# Designing a minibinder against a KTSC domain-containing protein

The target is a KTSC domain-containing protein from Terriglobia.

Target sequence: MNWVAVDSSVFASVAYRCDQRQLFLRFHSGKVYRYFGFPSEHYDELLAAESKGGYFAESIRGKFLYEEVREA

Starting binder: GEEDEEVEEEAARGNFKNKPRLKRIFHRQAKFLKKEVKREAKGMSKKEKRKLVRKYMRQLRRPWRRVAADFDDDIIREFEKQFKELEKELLQ

Backbone model:
């Protein structure tokens, strides 16, 4: 899985599994959430957004199924 | 900072118990999926398109089942019917 470090007050890093259409968001707390059915075009928009937290609030929050991912 | 806290709390809490929100999520994901299948199935045989649609439907259906433990049985039955109808539409 290819995590991309981002300059964001909300996220430490993000990842995308294009073959599974899953977005992964790692928060600065260390918690990771995955979002299902996430279109690749929306991932490109997230990466290009000046405020990734703003993009999440406007375009992701409440619009996709998700669950917490436990990595340990 | 307050934006960070709201985002993390929303991400941690289930939003799947609100039926109107679930319906909006389903319709949005169905719309995205229809666009993606139309684009990716260009030039595919009917057999190849069927395989693509089944893959995408599994990817959509599987998370719903995993997080559906807290859904009412009526809600679960409603969305399973809609998944079947969406798959039929995608195969046309």
């Amino acid at each position: 899985m290819n995590w991309v470090a981002v300059d964001s007050s909300v996220f430490a890093s993000v990842a995308y599994r294009c073959d599974q259409r899953q977005l992964f968001l790692r928060f600065h707390s260390g918690k990771v959430y995955r979002y299902f059915g996430f279109p690749s075009e929306h991932y490109d928009e997230l990466l290009a957004a000046e405020s990734k937290g703003g993009y999440f609030a406007e375009s992701i929050r409440g619009k996709f199924l998700y669950e917490e991912v436990r990595e340990a | 900072g307050e934006e960070d806290e709201e985002v993390e709390e929303e991400a941690a809490r289930g939003n799947f118990k609100n039926k109107p929100r679930l319906k909006r999520i389903f319709h949005r994901q169905a719309k995205f999926l229809k666009k993606e299948v139309k684009r990716e199935a260009k030039g595919m045989s009917k057999k190849e398109k069927r395989k693509l649609v089944r893959k995408y439907m599994r990817q959509l259906r599987r998370p719903w089942r995993r997080v559906a433990a807290d859904f009412d049985d009526d809600i679960i039955r409603e969305f399973e019917k809609q998944f079947k109808e969406l798959e039929k539409e995608l195969l046309q």

Every structure and outcome here reflects a prediction model's view of the interface, not a laboratory measurement.

## Contacts across the three helices

The first step swaps I to D at position 25, in binder helix 2. The variant shows poorer predicted binding than the reference, the best design so far, which is initially the starting binder. I25 rests against target G62, K63, F64 and L65, whereas the aspartate variant cannot be placed reliably. A short, charged side chain probably suits this partly hydrophobic patch poorly.

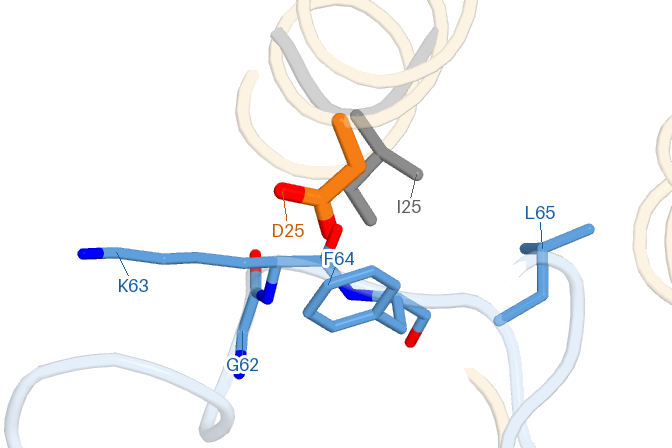
I to D at position 25, overlaid on the reference pose, with the old side chain gray, the new one orange and target G62, K63, F64 and L65 blue. Each close-up shows one of several predicted models, with close polar atoms joined by dashes; the text follows the consensus of the predictions, so the two can differ.

Against the reference, R to D at position 66 likely loses on predicted binding. In helix 3, R66 forms a salt bridge with target E67 while lying near the like-charged target R34. The variant has no dependable pose, which suggests that the bridge matters more than relieving the repulsion.

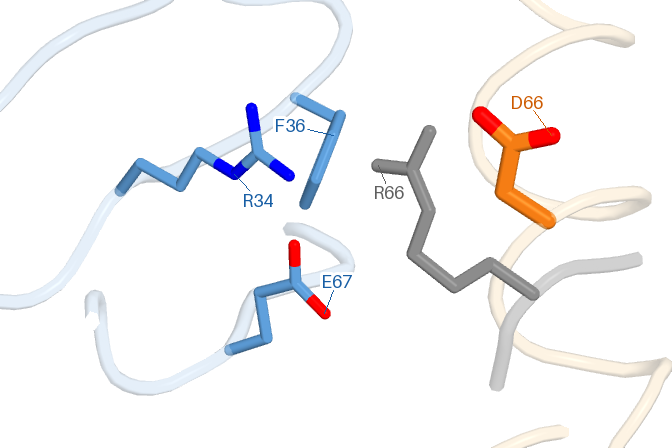
R to D at position 66, beside target R34, F36 and E67.

The joint effect of Q to Y at position 29 and R to F at position 39 is reduced target engagement in the model. In helix 2, Q29 hydrogen-bonds to the backbone of target F36, and R39 pairs with target E41. Aromatic rings may replace these polar links badly, but the variant's placement is uncertain and neither swap can be blamed alone.

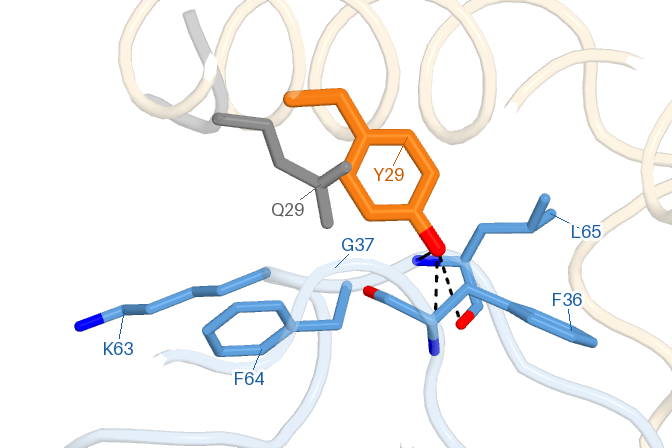
Q to Y at position 29, near target F36, G37, F64 and L65.

Introducing G to N at position 1 and E to L at position 10 decreases predicted affinity. Binder G1 has no lasting contact, while E10 in helix 1 lies against target R61 and makes a backbone hydrogen bond to target Y66. Losing an acid beside an arginine may be the cost, though no reliable pose emerges to support this.

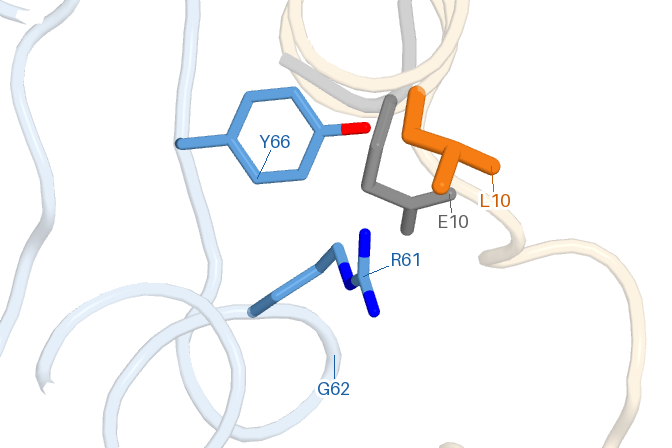
E to L at position 10, with target R61, G62 and Y66.

With E to D at position 10 in place, computed binding is about the same as for the reference. The shorter acid gives up the contact with target R61 but keeps the backbone bond to Y66, so glutamate's extra reach seems dispensable. The swap is not kept.

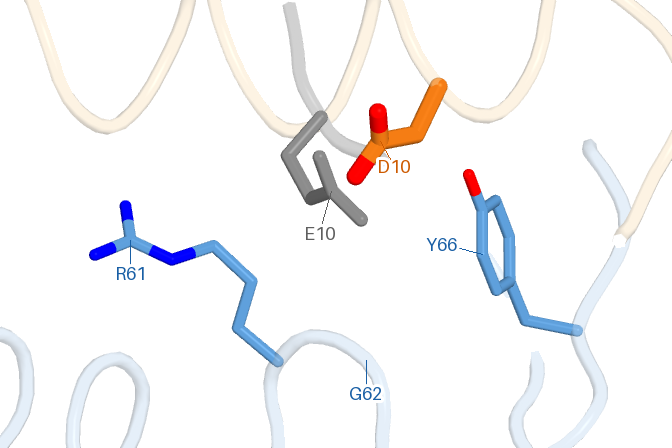
E to D at position 10, with target R61, G62 and Y66.

The variant combining I to R at position 25 and R to M at position 39 shows poorer modelled binding. It has no trustworthy pose. One swap again brings charge toward target F64 and L65, and the other removes the positive partner of target E41. Either could explain the loss, and the starting binder remains the reference.

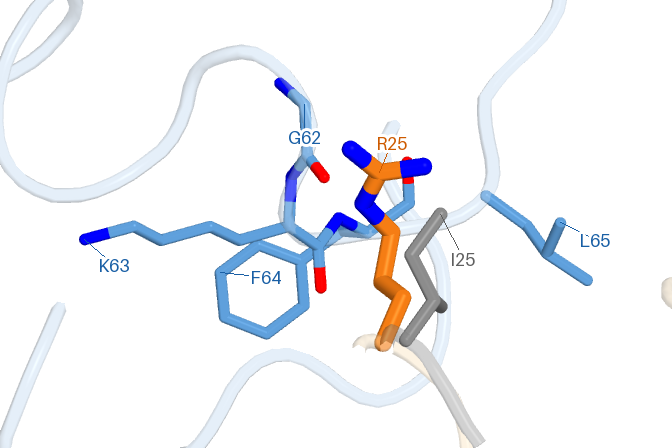
I to R at position 25, overlaid on the reference pose beside target G62, K63, F64 and L65.

Against the reference, V to M at position 67 likely wins on predicted binding. V67 in helix 3 touches target L65, and methionine also reaches target F36. Its longer, flexible side chain probably covers more of this hydrophobic surface. The variant becomes the reference.

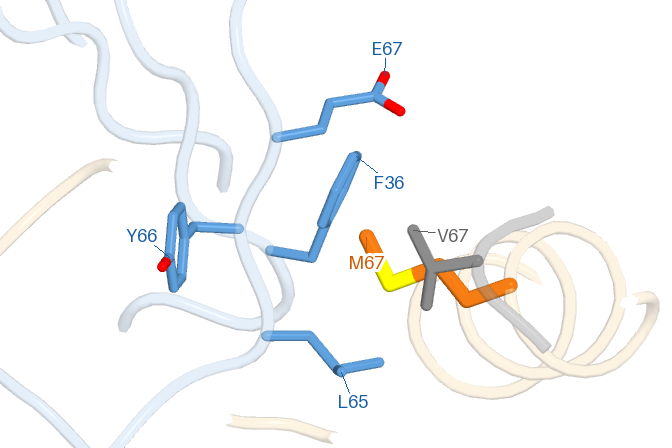
V to M at position 67, among target F36, L65, Y66 and E67.

The next step pairs E to S at position 3 with A to I at position 12, and the computed effect is reduced engagement. Neither residue at position 3 holds a steady contact. Binder A12 only grazes target Y33 and Y66, whereas I12 presses against both and makes a backbone hydrogen bond to Y66. However, binder E10 loses target R61 and binder F16 loses target L65, so added bulk may unsettle neighbouring contacts.

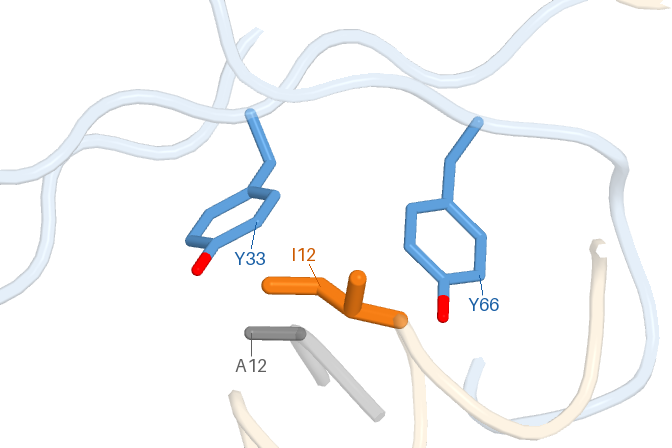
A to I at position 12, beside target Y33 and Y66.

Introducing E to L at position 5 and R to N at position 28 greatly increases predicted affinity. E5 in helix 1 has no stable partner, but leucine settles against target V10, G53 and F56. In helix 2, N28 keeps the contact with target K63 without arginine's like charge. New hydrophobic packing and reduced repulsion may both contribute, even as binder E10 leaves target R61. Both swaps are carried forward.

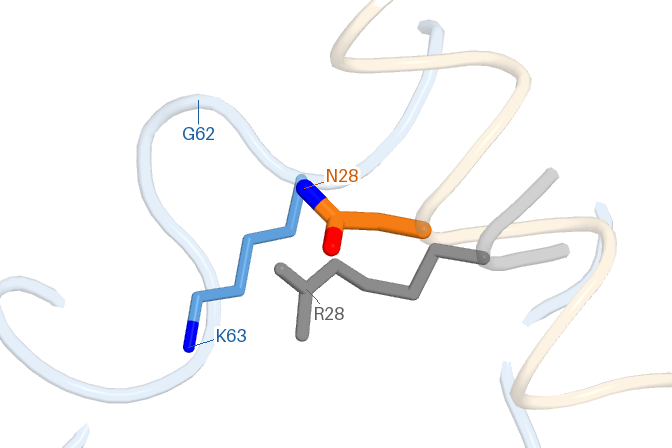
R to N at position 28, beside target G62 and K63.

## Helix 2 and its surroundings

With R to Q at position 13 and L to V at position 33, modelled binding is far weaker than for the reference. Binder R13 makes a backbone hydrogen bond to target Y66, despite lying near target R70, while Q13 has no steady contact. Position 33 only brushes target R21 either way. Binder D4 and I25 gain contacts, but N28 loses target K63, and Q29 loses target F64 and its bond to the L65 backbone. These indirect losses may help explain the drop.

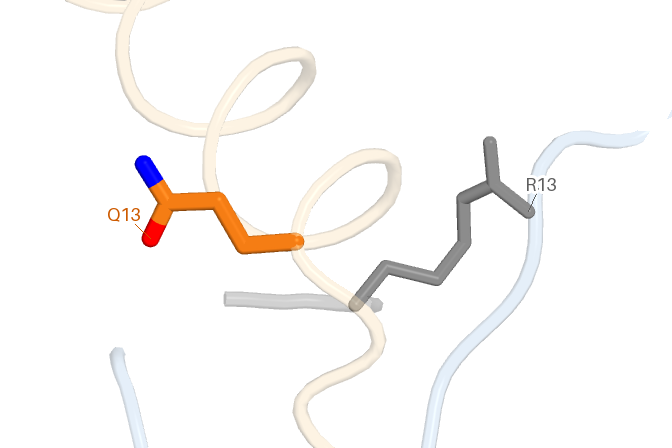
R to Q at position 13, with the old binder overlaid on the new pose and no target residue near enough to draw.

The variant with E to K at position 36 shows much poorer predicted binding. Binder E36 forms a salt bridge with target R21 and rests on target P39. Lysine leaves the binder without a reliable placement, plausibly because attraction turns into repulsion.

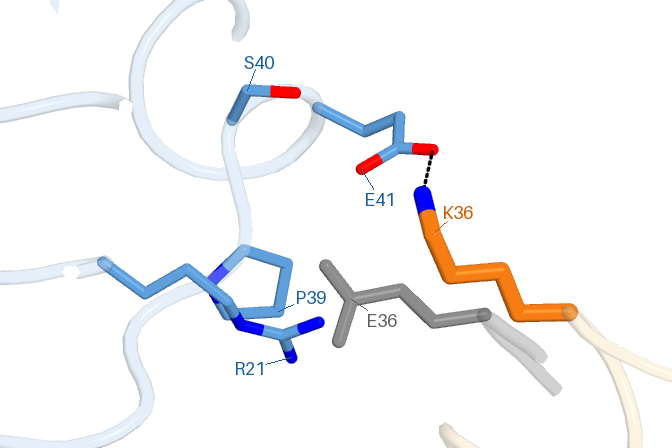
E to K at position 36, near target R21, P39 and E41.

Against the reference, E to V at position 36 likely loses heavily on computed binding. Valine holds neither R21 nor P39 of the target. Other contacts come and go, with binder Q29 losing its bond to target L65 and binder M67 leaving target F36. Since a neutral residue also fares badly, the acid itself appears valuable.

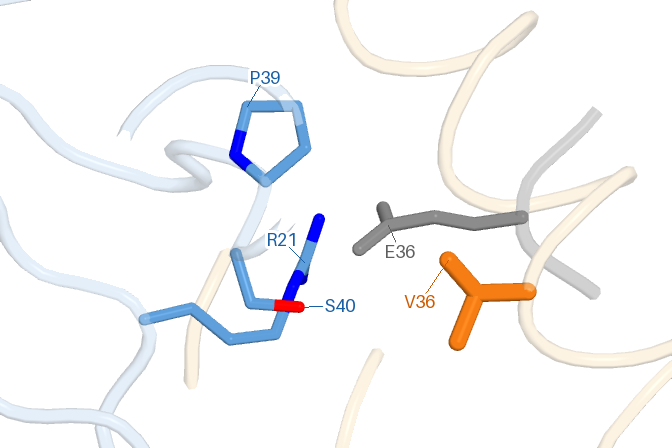
E to V at position 36, near target R21, P39 and S40.

The predicted effect of Q to I at position 29 is sharply reduced engagement. In the reference, Q29 hydrogen-bonds to the backbones of target F36 and L65 and lies against F64. An isoleucine side chain cannot make such bonds, which may be why no convincing pose emerges.

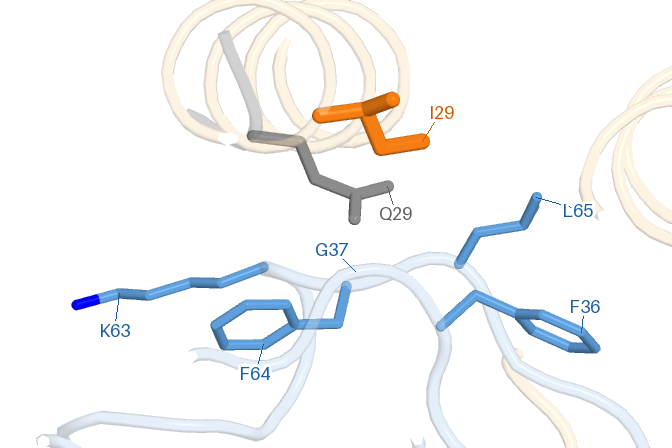
Q to I at position 29, near target F36, F64 and L65.

Introducing E to R at position 36 greatly decreases expected affinity. Arginine touches target R21, but like charges now stand where the salt bridge was, probably the main penalty. Binder Q29 also shifts its hydrogen bond from target F36 to G37 and leaves F64, while binder N28 loses target K63.

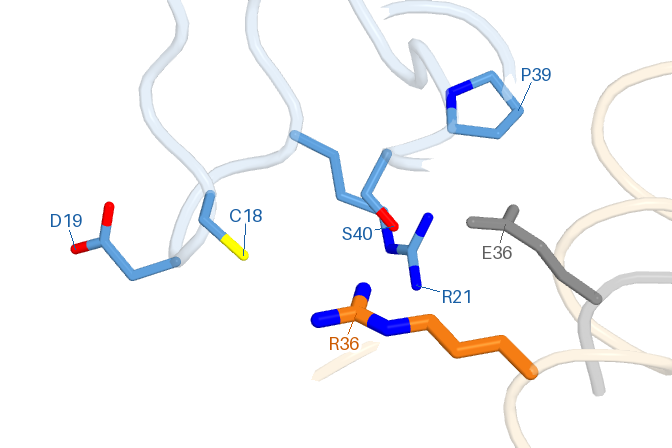
E to R at position 36, near target D19, R21 and P39.

With F to V at position 32 in place, predicted binding is stronger than for the reference. Binder F32 contacts target H42, K63 and F64, while valine sits against P39 and F64. Binder I25 now reaches target G62, and binder N28 hydrogen-bonds to that glycine's backbone. The smaller side chain may let helix 2 seat more snugly, and the swap is kept.

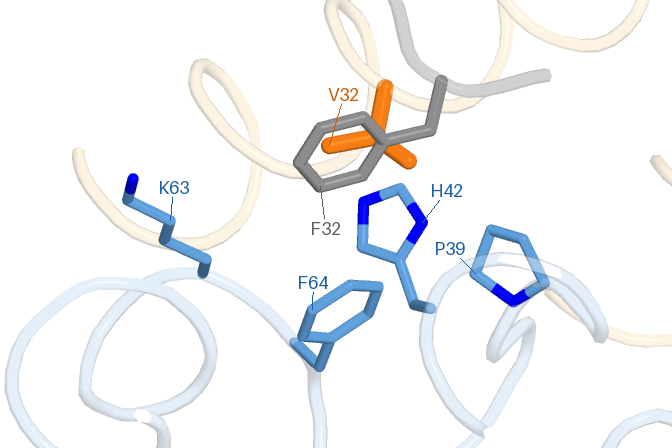
F to V at position 32, among target P39, H42, K63 and F64.

## Helix 3 and the other helices

The variant combining E to Y at position 8 and P to F at position 63 shows far poorer computed binding. E8 in helix 1 only skims target Y33, R61 and Y66, and P63 in helix 3 lies against target F36. The large rings may crowd the interface, but without a dependable pose the cause stays open.

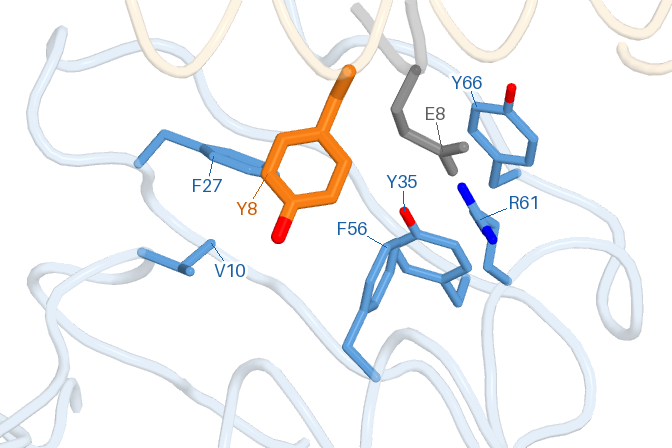
E to Y at position 8, near target F27, Y35, F56, R61 and Y66.

Against the reference, W to Y at position 64 together with M to V at position 67 likely wins on predicted binding. Both aromatic residues at position 64 touch target L65. Valine keeps methionine's contact with target L65 but gives up F36 and E67. The contacts do not explain the gain, especially as methionine was favored earlier. Both swaps enter the reference.

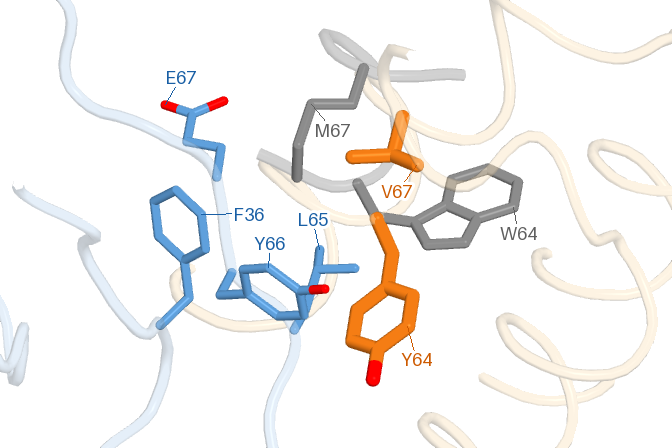
W to Y at position 64 and M to V at position 67, with target F36, L65, Y66 and E67.

The modelled effect of E to W at position 36 with P to Y at position 63 is greatly reduced engagement. Binder W36 touches target R21 and P39 and hydrogen-bonds to E41. Binder Y63 keeps target F36 and bonds to the backbone of target Q20. Yet the pose shifts, and the salt bridges to target R21 and E41 both disappear, a loss the new contacts apparently cannot repay.

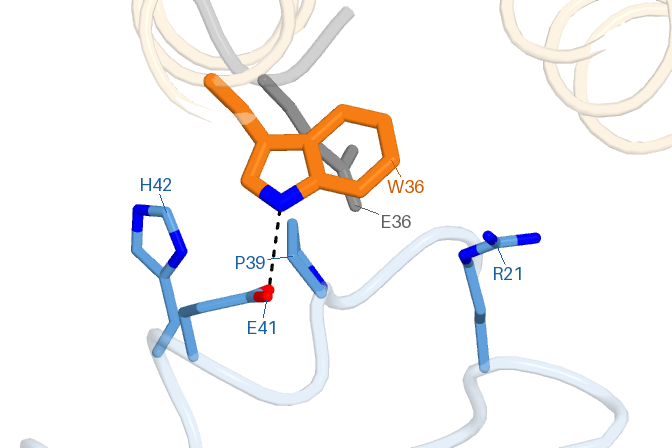
E to W at position 36, near target R21, P39, E41 and H42.

Introducing L to M at position 33 leaves predicted affinity essentially unchanged. L33 in helix 2 only grazes target R21, and methionine makes no lasting contact, suggesting a peripheral position. The reference stands.

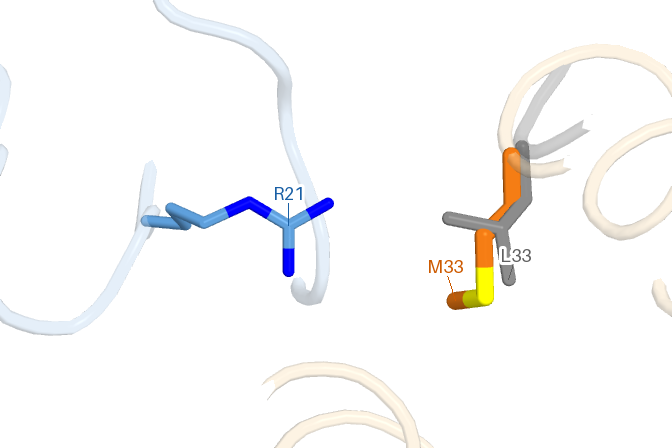
L to M at position 33, beside target R21.

## The whole interface

The best design carries E to L at position 5, R to N at position 28, F to V at position 32 and W to Y at position 64, with position 67 back at valine. Its interface is confidently modelled, and its predicted binding is far better than the starting binder's.

Final binder: GEEDLEVEEEAARGNFKNKPRLKRIFHNQAKVLKKEVKREAKGMSKKEKRKLVRKYMRQLRRPYRRVAADFDDDIIREFEKQFKELEKELLQ

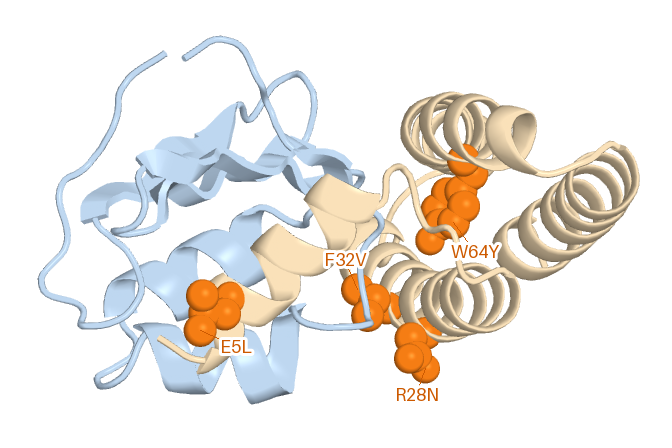
The final complex, with the target pale blue, the binder pale orange and side chains that differ from the start as orange spheres.

The predictions favor a helix 2 with well-placed polar groups: glutamate at position 36 for target R21, and glutamine at 29 for the backbones of target F36 and L65. Around them, they favor hydrophobic isoleucine at 25 and compact valine at 32 against target F64. Arginines at 39 and 66 pair with target E41 and E67, and neutral asparagine at 28 sits beside target K63, although positions 28 and 39 were never changed alone.

Binder F16, P63, Y64 and V67 cover target L65 with nonpolar and aromatic surface, while helix 1 meets target F27, S29 and Y33. Leucine at binder position 5 arrived with a large gain but holds no steady contact in the final model, so its role is uncertain.

The predictions argue against replacing binder E36 or Q29, placing charge at position 25, or reversing the charge at 66. Added bulk at positions 8, 12 and 63 also deserves caution, though that evidence comes only from paired swaps.